# Shaping a nanobody against a bacterial ribosome-associated protein

An aspartate at the end of a helix, flanked by a second aspartate and a loop leucine, marked the site addressed here. The target was a ribosome-associated protein from the Terrabacteria group, possibly a single domain of it, and the binder was a 121-residue nanobody. All structures and binding effects described below were computed, and none was measured.

Target sequence: MTETNAPDAQPLPIRDESIRLGQALKLASLVDDGAMARDVVTDGLVTVNGAVETRRGAQLHDGDVVEFAGEAFVVQAEQA

Starting nanobody: QWQLVESGGGLVQAGGSLRLSCTASGFTVSGYATAWYRQTAGNEREWVAFISTGGTLIYAKSVKGRFTISRDNAKNTVYLQMNSLKPEDTAVYYCATYVIHDDGYSRDIYWGQGTPVTVSS

Modelled complex:
């Protein structure tokens, strides 16, 4: 498995300290709705930091890299 | 024991169509998510399309509107209908089945052998 968080991952800014995986996928416009997020996550198409994640409610924090369908983003939480 | 066999590749002129088949043996294809990937020389495999166990269909931007993934459970086969083919679609096409382990955090991907597609201009 190839980690792509430096060259190819697009930043996903969030306001809070964390975001649920399903919300992150929708915010990144990689899925259209919650049903699609559930299907792709539970069927193993999504990885977080190189490991498959099957729970769309999994919390993502600053620096977490999500890969789905050849696309990647890195969560950027604001430091206030 | 588990096998995936792709077929249906070949030489076709730009604008043409091909239908690829991915037939599973040793397991029931509808119990698992299936994807099509493609690979050109010197590059990593590129995801093309995905069908979930629940029937959700997802496509890469480069093929959306031209390719259709489908599943025929009676034949234990997943298809990729490729229309309006372009020379940049030239690649070896692979089907892949995702198997999630009991812990929910690891998976195996079972690959077929690939079927070559050449689209001439």
């Amino acid at each position: 498995m190839t980690e792509t968080n430096a060259p190819d991952a697009q930043p996903l800014p969030i306001r809070d300290e964390s975001i649920r995986l399903g919300q992150a996928l929708k915010l990144a416009s990689l899925v259209d709705d919650g049903a699609m997020a559930r299907d792709v996550v539970t069927d193993g198409l999504v990885t977080v930091n190189g490991a498959v994640e099957t729970r769309r409610g999994a919390q993502l924090h600053d620096g977490d890299v999500v890969e789905f369908a050849g696309e990647a983003f890195v969560v950027q939480a604001e430091q206030a | 024991q588990w096998q995936l066999v792709e077929s249906g590749g070949g030489l076709v002129q730009a604008g043409g169509s091909l239908r690829l088949s991915c037939t599973a043996s040793g397991f029931t294809v509808s119990g698992y998510a299936t994807a099509w990937y493609r690979q050109t020389a010197g590059n990593e495999r590129e995801w093309v399309a995905f069908i979930s166990t629940g029937g959700t269909l997802i496509y890469a931007k480069s093929v959306k509107g031209r390719f259709t993934i489908s599943r025929d459970n009676a034949k234990n086969t997943v298809y990729l209908q490729m229309n309006s083919l372009k020379p940049e679609d030239t690649a070896v096409y692979y089907c892949a089945t995702y198997v999630i382990h009991d812990d929910g955090y690891s998976r195996d991907i079972y690959w077929g052998q690939g079927t070559p597609v050449t689209v001439s201009s």

Residues were numbered sequentially along each chain, without an antibody numbering scheme. In the starting model, the nanobody's CDR2 met the two helical aspartates, with Thr53 hydrogen bonding to target Asp43 and Thr56 to target Asp39. Binder Phe50 and Tyr98 lay against target Leu45, while CDR3 reached toward target Val52, Thr54 and Arg55. Each candidate carried swaps in the nanobody and was compared with the current lead, initially this starting design.

## 1. R107Y

The CDR3 swap R107Y weakened predicted binding. Arg107 had donated a hydrogen bond to the backbone of target Gly44 and rested against target Val52. The tyrosine candidate could not be placed reliably, so its contacts were unknown. A rigid ring was probably a poor substitute for a flexible side chain able to reach a backbone carbonyl.

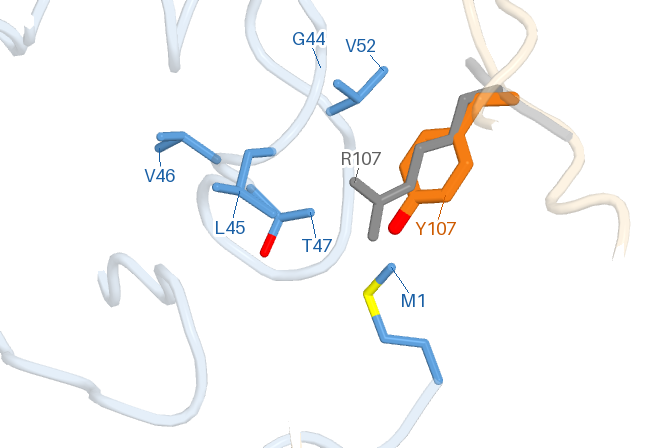
R107Y laid onto the earlier pose, with the old side chain gray, the new one orange, and target residues including Gly44, Leu45 and Val52 blue. Only one of the repeated predictions is pictured each time, with dashes for its possible hydrogen bonds; only those that persist from model to model count as bonds in the text.

## 2. Y98R

With Y98R, also in CDR3, the candidate was expected to be a weaker binder. Tyr98 had covered target Gly44 and Leu45, whereas arginine left the binding geometry uncertain. Although the site was acidic, this patch was nonpolar and plausibly a poor place for a charge.

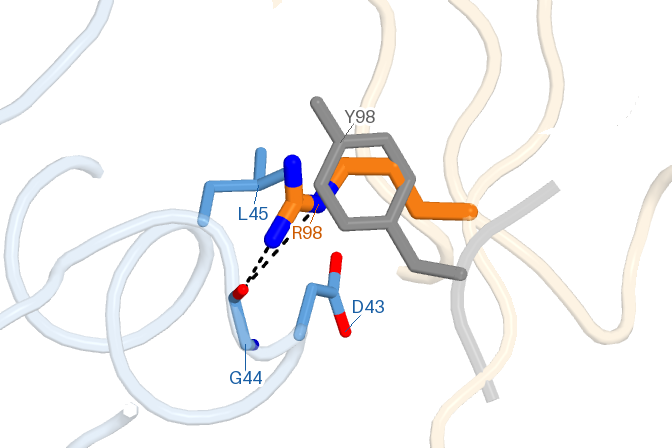
Y98R beside target Asp43, Gly44 and Leu45.

## 3. T53N

Predicted binding was weaker after the CDR2 swap T53N. Thr53 had nestled against target Asp43, hydrogen bonding through both backbone and side chain. No dependable arrangement emerged for asparagine. It can also donate hydrogen bonds, but its longer reach may have been unsuited to so close a contact.

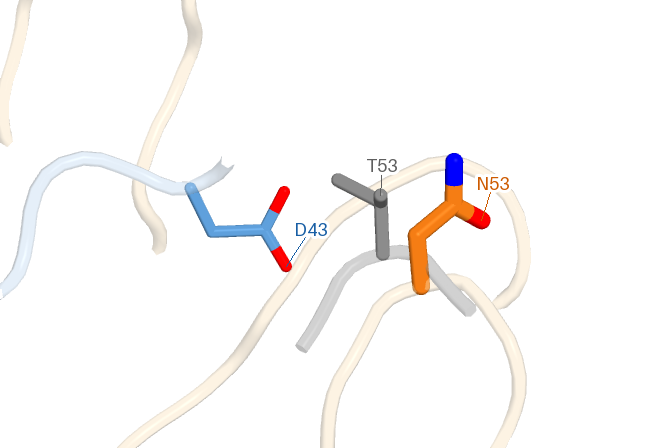
T53N next to target Asp43.

## 4. I58E and Y98T

Pairing I58E in CDR2 with Y98T in CDR3 left predicted binding about the same, and the current lead was kept. Ile58 had touched target Met36, Val40 and Phe68; glutamate retained only Met36 and sat near the like charge of target Asp32. Thr98 still met target Leu45 but no longer Gly44.

Elsewhere, binder Ala33 gained contact with target Leu45 and binder Phe50 with target Phe68, while CDR3 lost its hydrogen bonds to target Thr54 and Arg55. Gains and losses may have cancelled, though neither swap was tested alone.

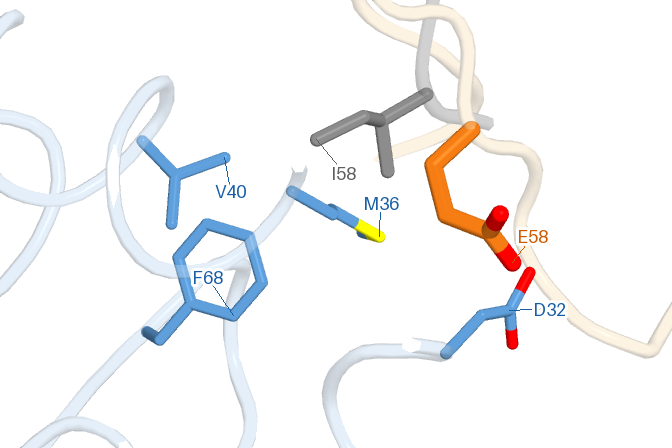
I58E among target Asp32, Met36, Val40 and Phe68.

## 5. G54S

G54S in CDR2 made little difference to predicted binding and was not carried forward. Gly54 had only grazed target Asp43, and serine added a hydrogen bond to target Asp39. However, binder Ile58 lost target Val40 and Phe68, and binder Gly104 lost its bond to target Thr54, which perhaps offset the gain.

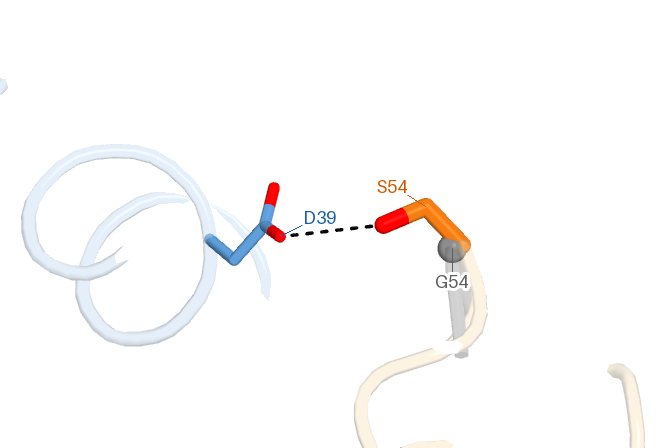
G54S near target Asp39.

## 6. Y98D

The Y98D candidate was expected to bind more weakly. It gave up the ring that had lain over target Gly44 and Leu45, and its placement was uncertain. Both charges had now fared poorly here, while threonine had been tolerated in a pair of swaps, suggesting a preference for an uncharged side chain.

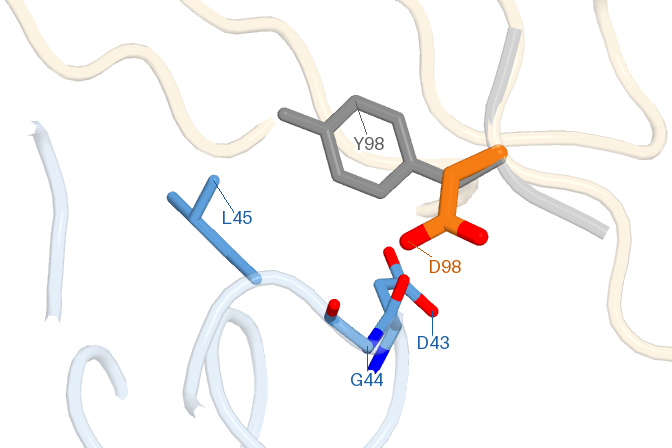
Y98D superimposed on the earlier pose, with target Asp43, Gly44 and Leu45.

## 7. G54E and R107W

Together, G54E and R107W gave weaker predicted binding. The complex could not be modelled with confidence. Glutamate may have been repelled by target Asp43, which Gly54 had brushed, and tryptophan may have failed to replace the bond from Arg107 to the target's Gly44 backbone. The two effects could not be separated.

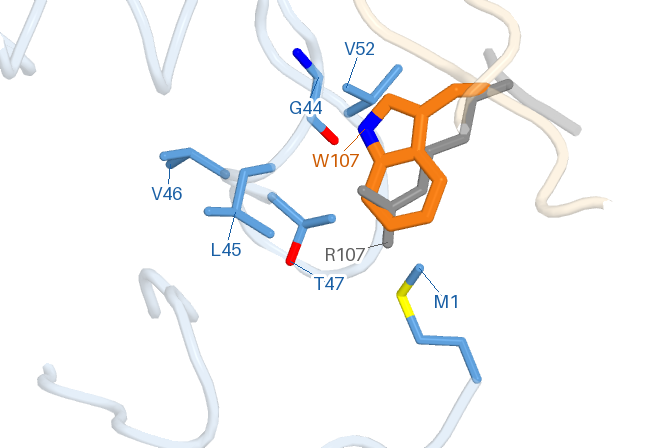
R107W overlaid on the earlier pose, near target Gly44, Leu45, Thr47 and Val52.

## 8. S52N

S52N in CDR2 yielded what was expected to be a weaker binder. Ser52 had made only glancing contact with target Asp39 and Asp43. The asparagine candidate had no trustworthy placement, so contacts did not explain the loss.

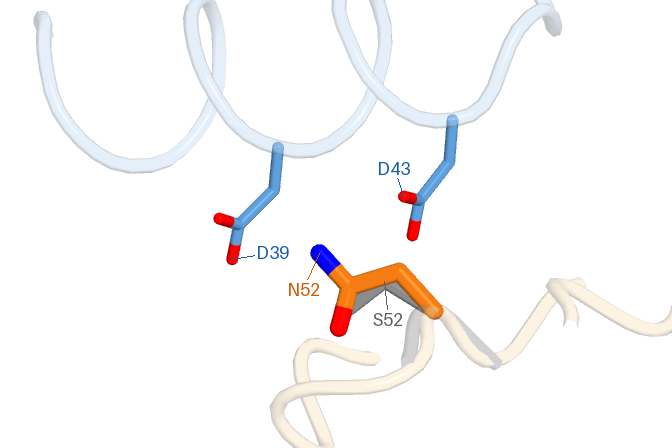
S52N set onto the earlier pose, beside target Asp39 and Asp43.

## 9. A33M and T56N

Predicted binding fell with A33M in CDR1 and T56N in CDR2. Ala33 had fitted against target Asp43, and Thr56 had hydrogen bonded to target Asp39; the new contacts could not be established. Methionine may have crowded the helix, or asparagine may have disturbed the bond.

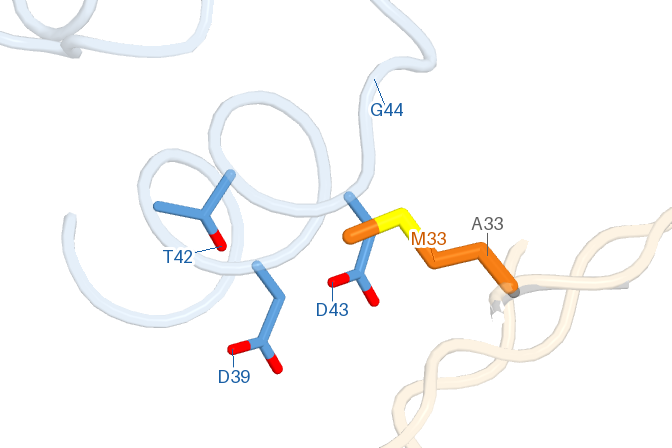
A33M mapped onto the earlier pose, with target Asp39, Thr42, Asp43 and Gly44.

## 10. G104D

The CDR3 swap G104D was predicted to weaken binding. The backbone of Gly104 had hydrogen bonded to target Thr54, and the aspartate candidate found no convincing orientation. Glycine permits backbone angles that other residues resist, so the swap possibly strained the loop, besides adding negative charge near an acidic surface.

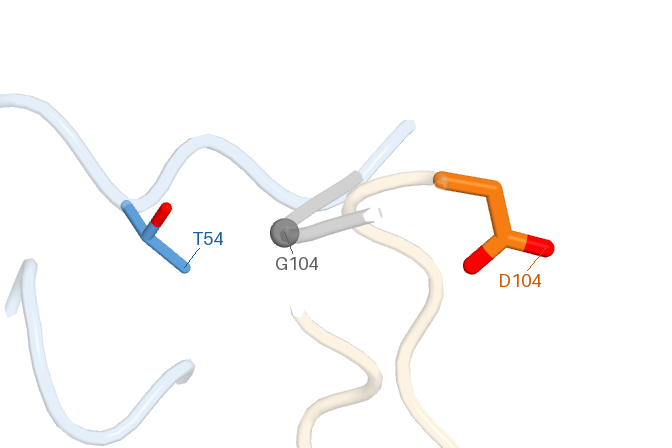
G104D laid over the earlier pose, next to target Thr54.

## 11. S52I

With S52I, predicted binding was far stronger, and this candidate became the current lead. Where serine had scarcely reached target Asp39 and Asp43, isoleucine pressed against both. The nanobody also shifted, bringing framework Tyr37 onto target Ala69, framework Trp47 onto target Met36, and CDR2 Phe50 onto target Phe68. In exchange, binder Thr56 lost its bond to Asp39, and binder Ala33 and Ile58 left target Asp43 and Val40, respectively.

Since the similarly sized asparagine had fared poorly, the benefit probably came from a branched, nonpolar shape fitting the helix. Even charged residues offer carbon atoms for packing.

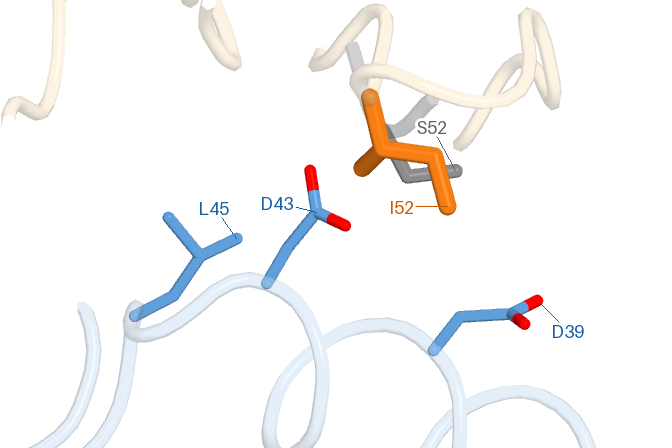
S52I with target Asp39, Asp43 and Leu45.

## 12. I58Y

Adding I58Y produced a candidate expected to be a stronger binder, and it took over as the current lead. Ile58 had rested on target Met36. Tyrosine kept that contact and extended to target Asp39, both touching it and hydrogen bonding to it. A ring tipped with a hydroxyl seemed well matched to this partly nonpolar, partly acidic surface.

Binder Ala33 and Ile100 also gained contact with target Asp43. A salt bridge from binder Lys61 to target Asp32 was lost, as was the contact of binder Arg107 with target Val52.

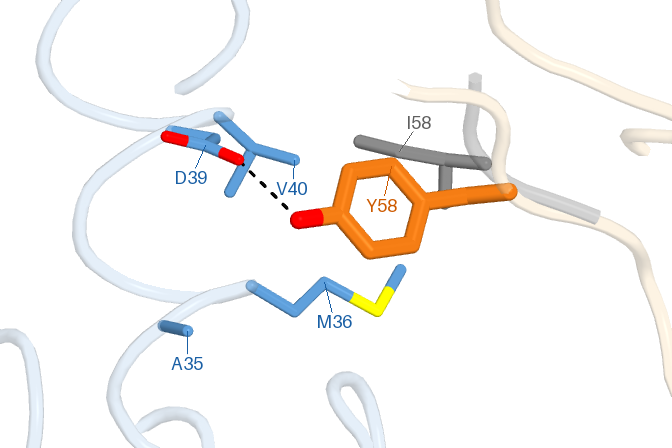
I58Y alongside target Ala35, Met36, Asp39 and Val40.

## 13. A33Y and T53H

The combination of A33Y and T53H made predicted binding far weaker. Both original residues had sat against target Asp43, with Thr53 supplying hydrogen bonds, and the candidate could not be positioned reliably. Two rings probably overfilled the space around that aspartate, although either swap might have been responsible.

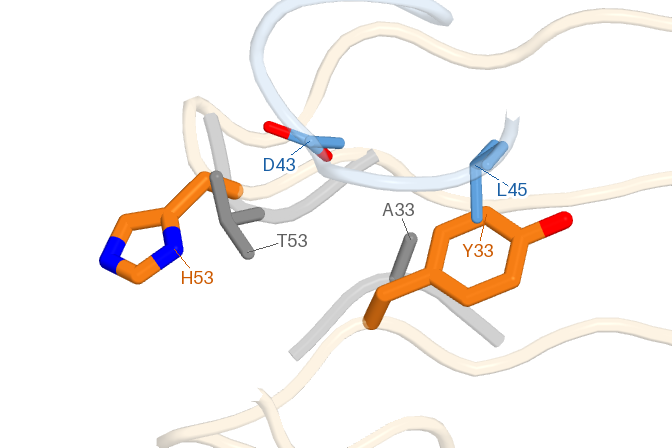
A33Y and T53H near target Asp43 and Leu45.

## 14. T56Y

The candidate carrying T56Y was expected to be a much weaker binder. Threonine and tyrosine alike only skimmed target Asp39. Farther away, binder Ile100 traded target Asp43 for Val52, and binder Arg107 lost contact with target Thr47. These modest changes did not account for so large a decline.

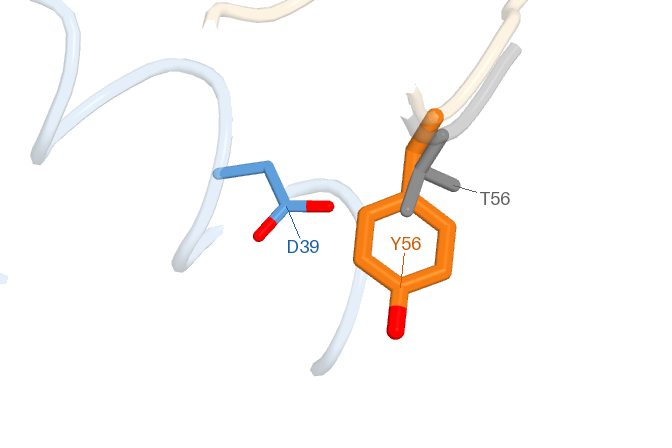
T56Y beside target Asp39.

## 15. I100L and Y105R

Two CDR3 swaps, I100L and Y105R, strengthened predicted binding, and both entered the current lead. Ile100 had lain against target Asp43 and Gly44, whereas leucine met target Val52 and Thr54. Arg105 preserved the tyrosine's backbone-to-backbone hydrogen bond with Val52 and added a salt bridge to target Glu53.

Binder Ala33 gained target Leu45, binder Arg107 moved from target Thr47 to Val52, and binder Thr53 lost its packing against Asp43 while keeping its hydrogen bonds. Both charge pairing and repacking could have helped, and neither swap could be credited alone.

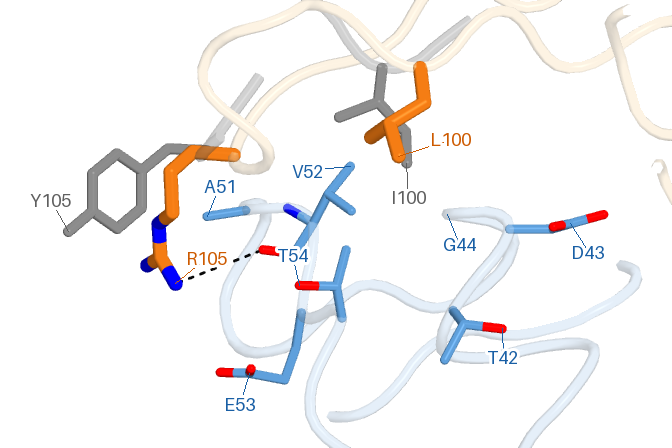
I100L and Y105R with target residues including Asp43, Gly44, Val52, Glu53 and Thr54.

## 16. A33S and R107K

Weaker predicted binding followed A33S and R107K. Ser33 exchanged alanine's close fit against target Asp43 and Leu45 for a hydrogen bond to Asp43. Lys107 still touched target Val52 but lacked arginine's bonds to the backbone of target Gly44 and Leu45, and binder Leu100 lost target Thr54. Positive charge alone may have been insufficient at position 107, though the serine could also have contributed.

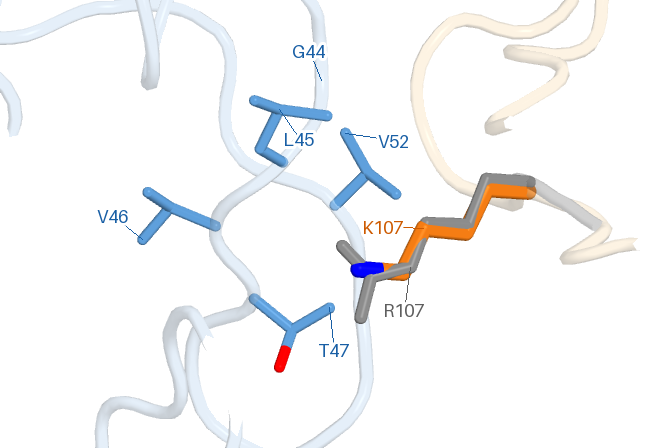
R107K near target Gly44, Leu45, Thr47 and Val52.

## The resulting design and what the target favored

Candidate 15 was the best overall. It carried S52I, I58Y, I100L and Y105R, had a confidently modelled interface, and was expected to be a far stronger binder than the starting nanobody.

Final sequence: QWQLVESGGGLVQAGGSLRLSCTASGFTVSGYATAWYRQTAGNEREWVAFIITGGTLYYAKSVKGRFTISRDNAKNTVYLQMNSLKPEDTAVYYCATYVLHDDGRSRDIYWGQGTPVTVSS

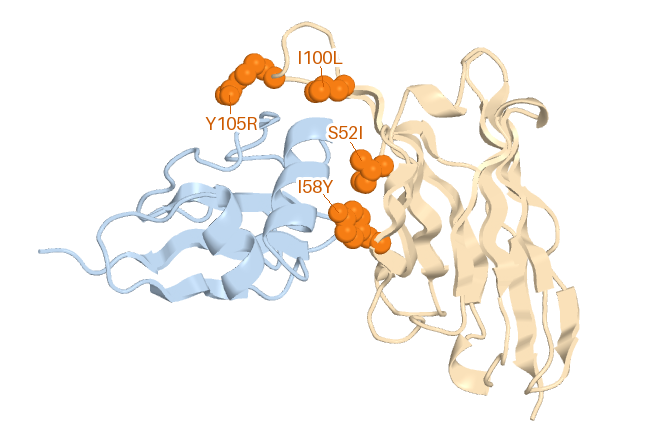
The whole final complex, with the target pale blue, the binder pale orange, and side chains that differed from the start shown as orange spheres.

Along the target's helix, the predictions favored close packing combined with well-placed hydrogen bonds. That meant a branched nonpolar residue at binder position 52 against target Asp39, threonine at 53 bonding to target Asp43, and tyrosine at 58 spanning target Met36 and Asp39. Around target Leu45, they favored a small alanine at binder position 33 and an uncharged residue at 98. Binder Tyr37, Trp47 and Phe50 added aromatic contacts around target Ala69, but were never varied.

In CDR3, the predictions favored arginine at 107 for bonding to the backbone of target Gly44 and Leu45. They also favored, as a pair, leucine at 100 against target Val52 and Thr54 and arginine at 105 beside target Glu53.

The swaps to avoid, by these predictions, were a charge at binder position 98, asparagine at 52 or 53, tyrosine at 56 or 107, and aspartate at 104. Added bulk at position 33, next to target Asp43, also appeared unfavorable, though it was tested only alongside other swaps.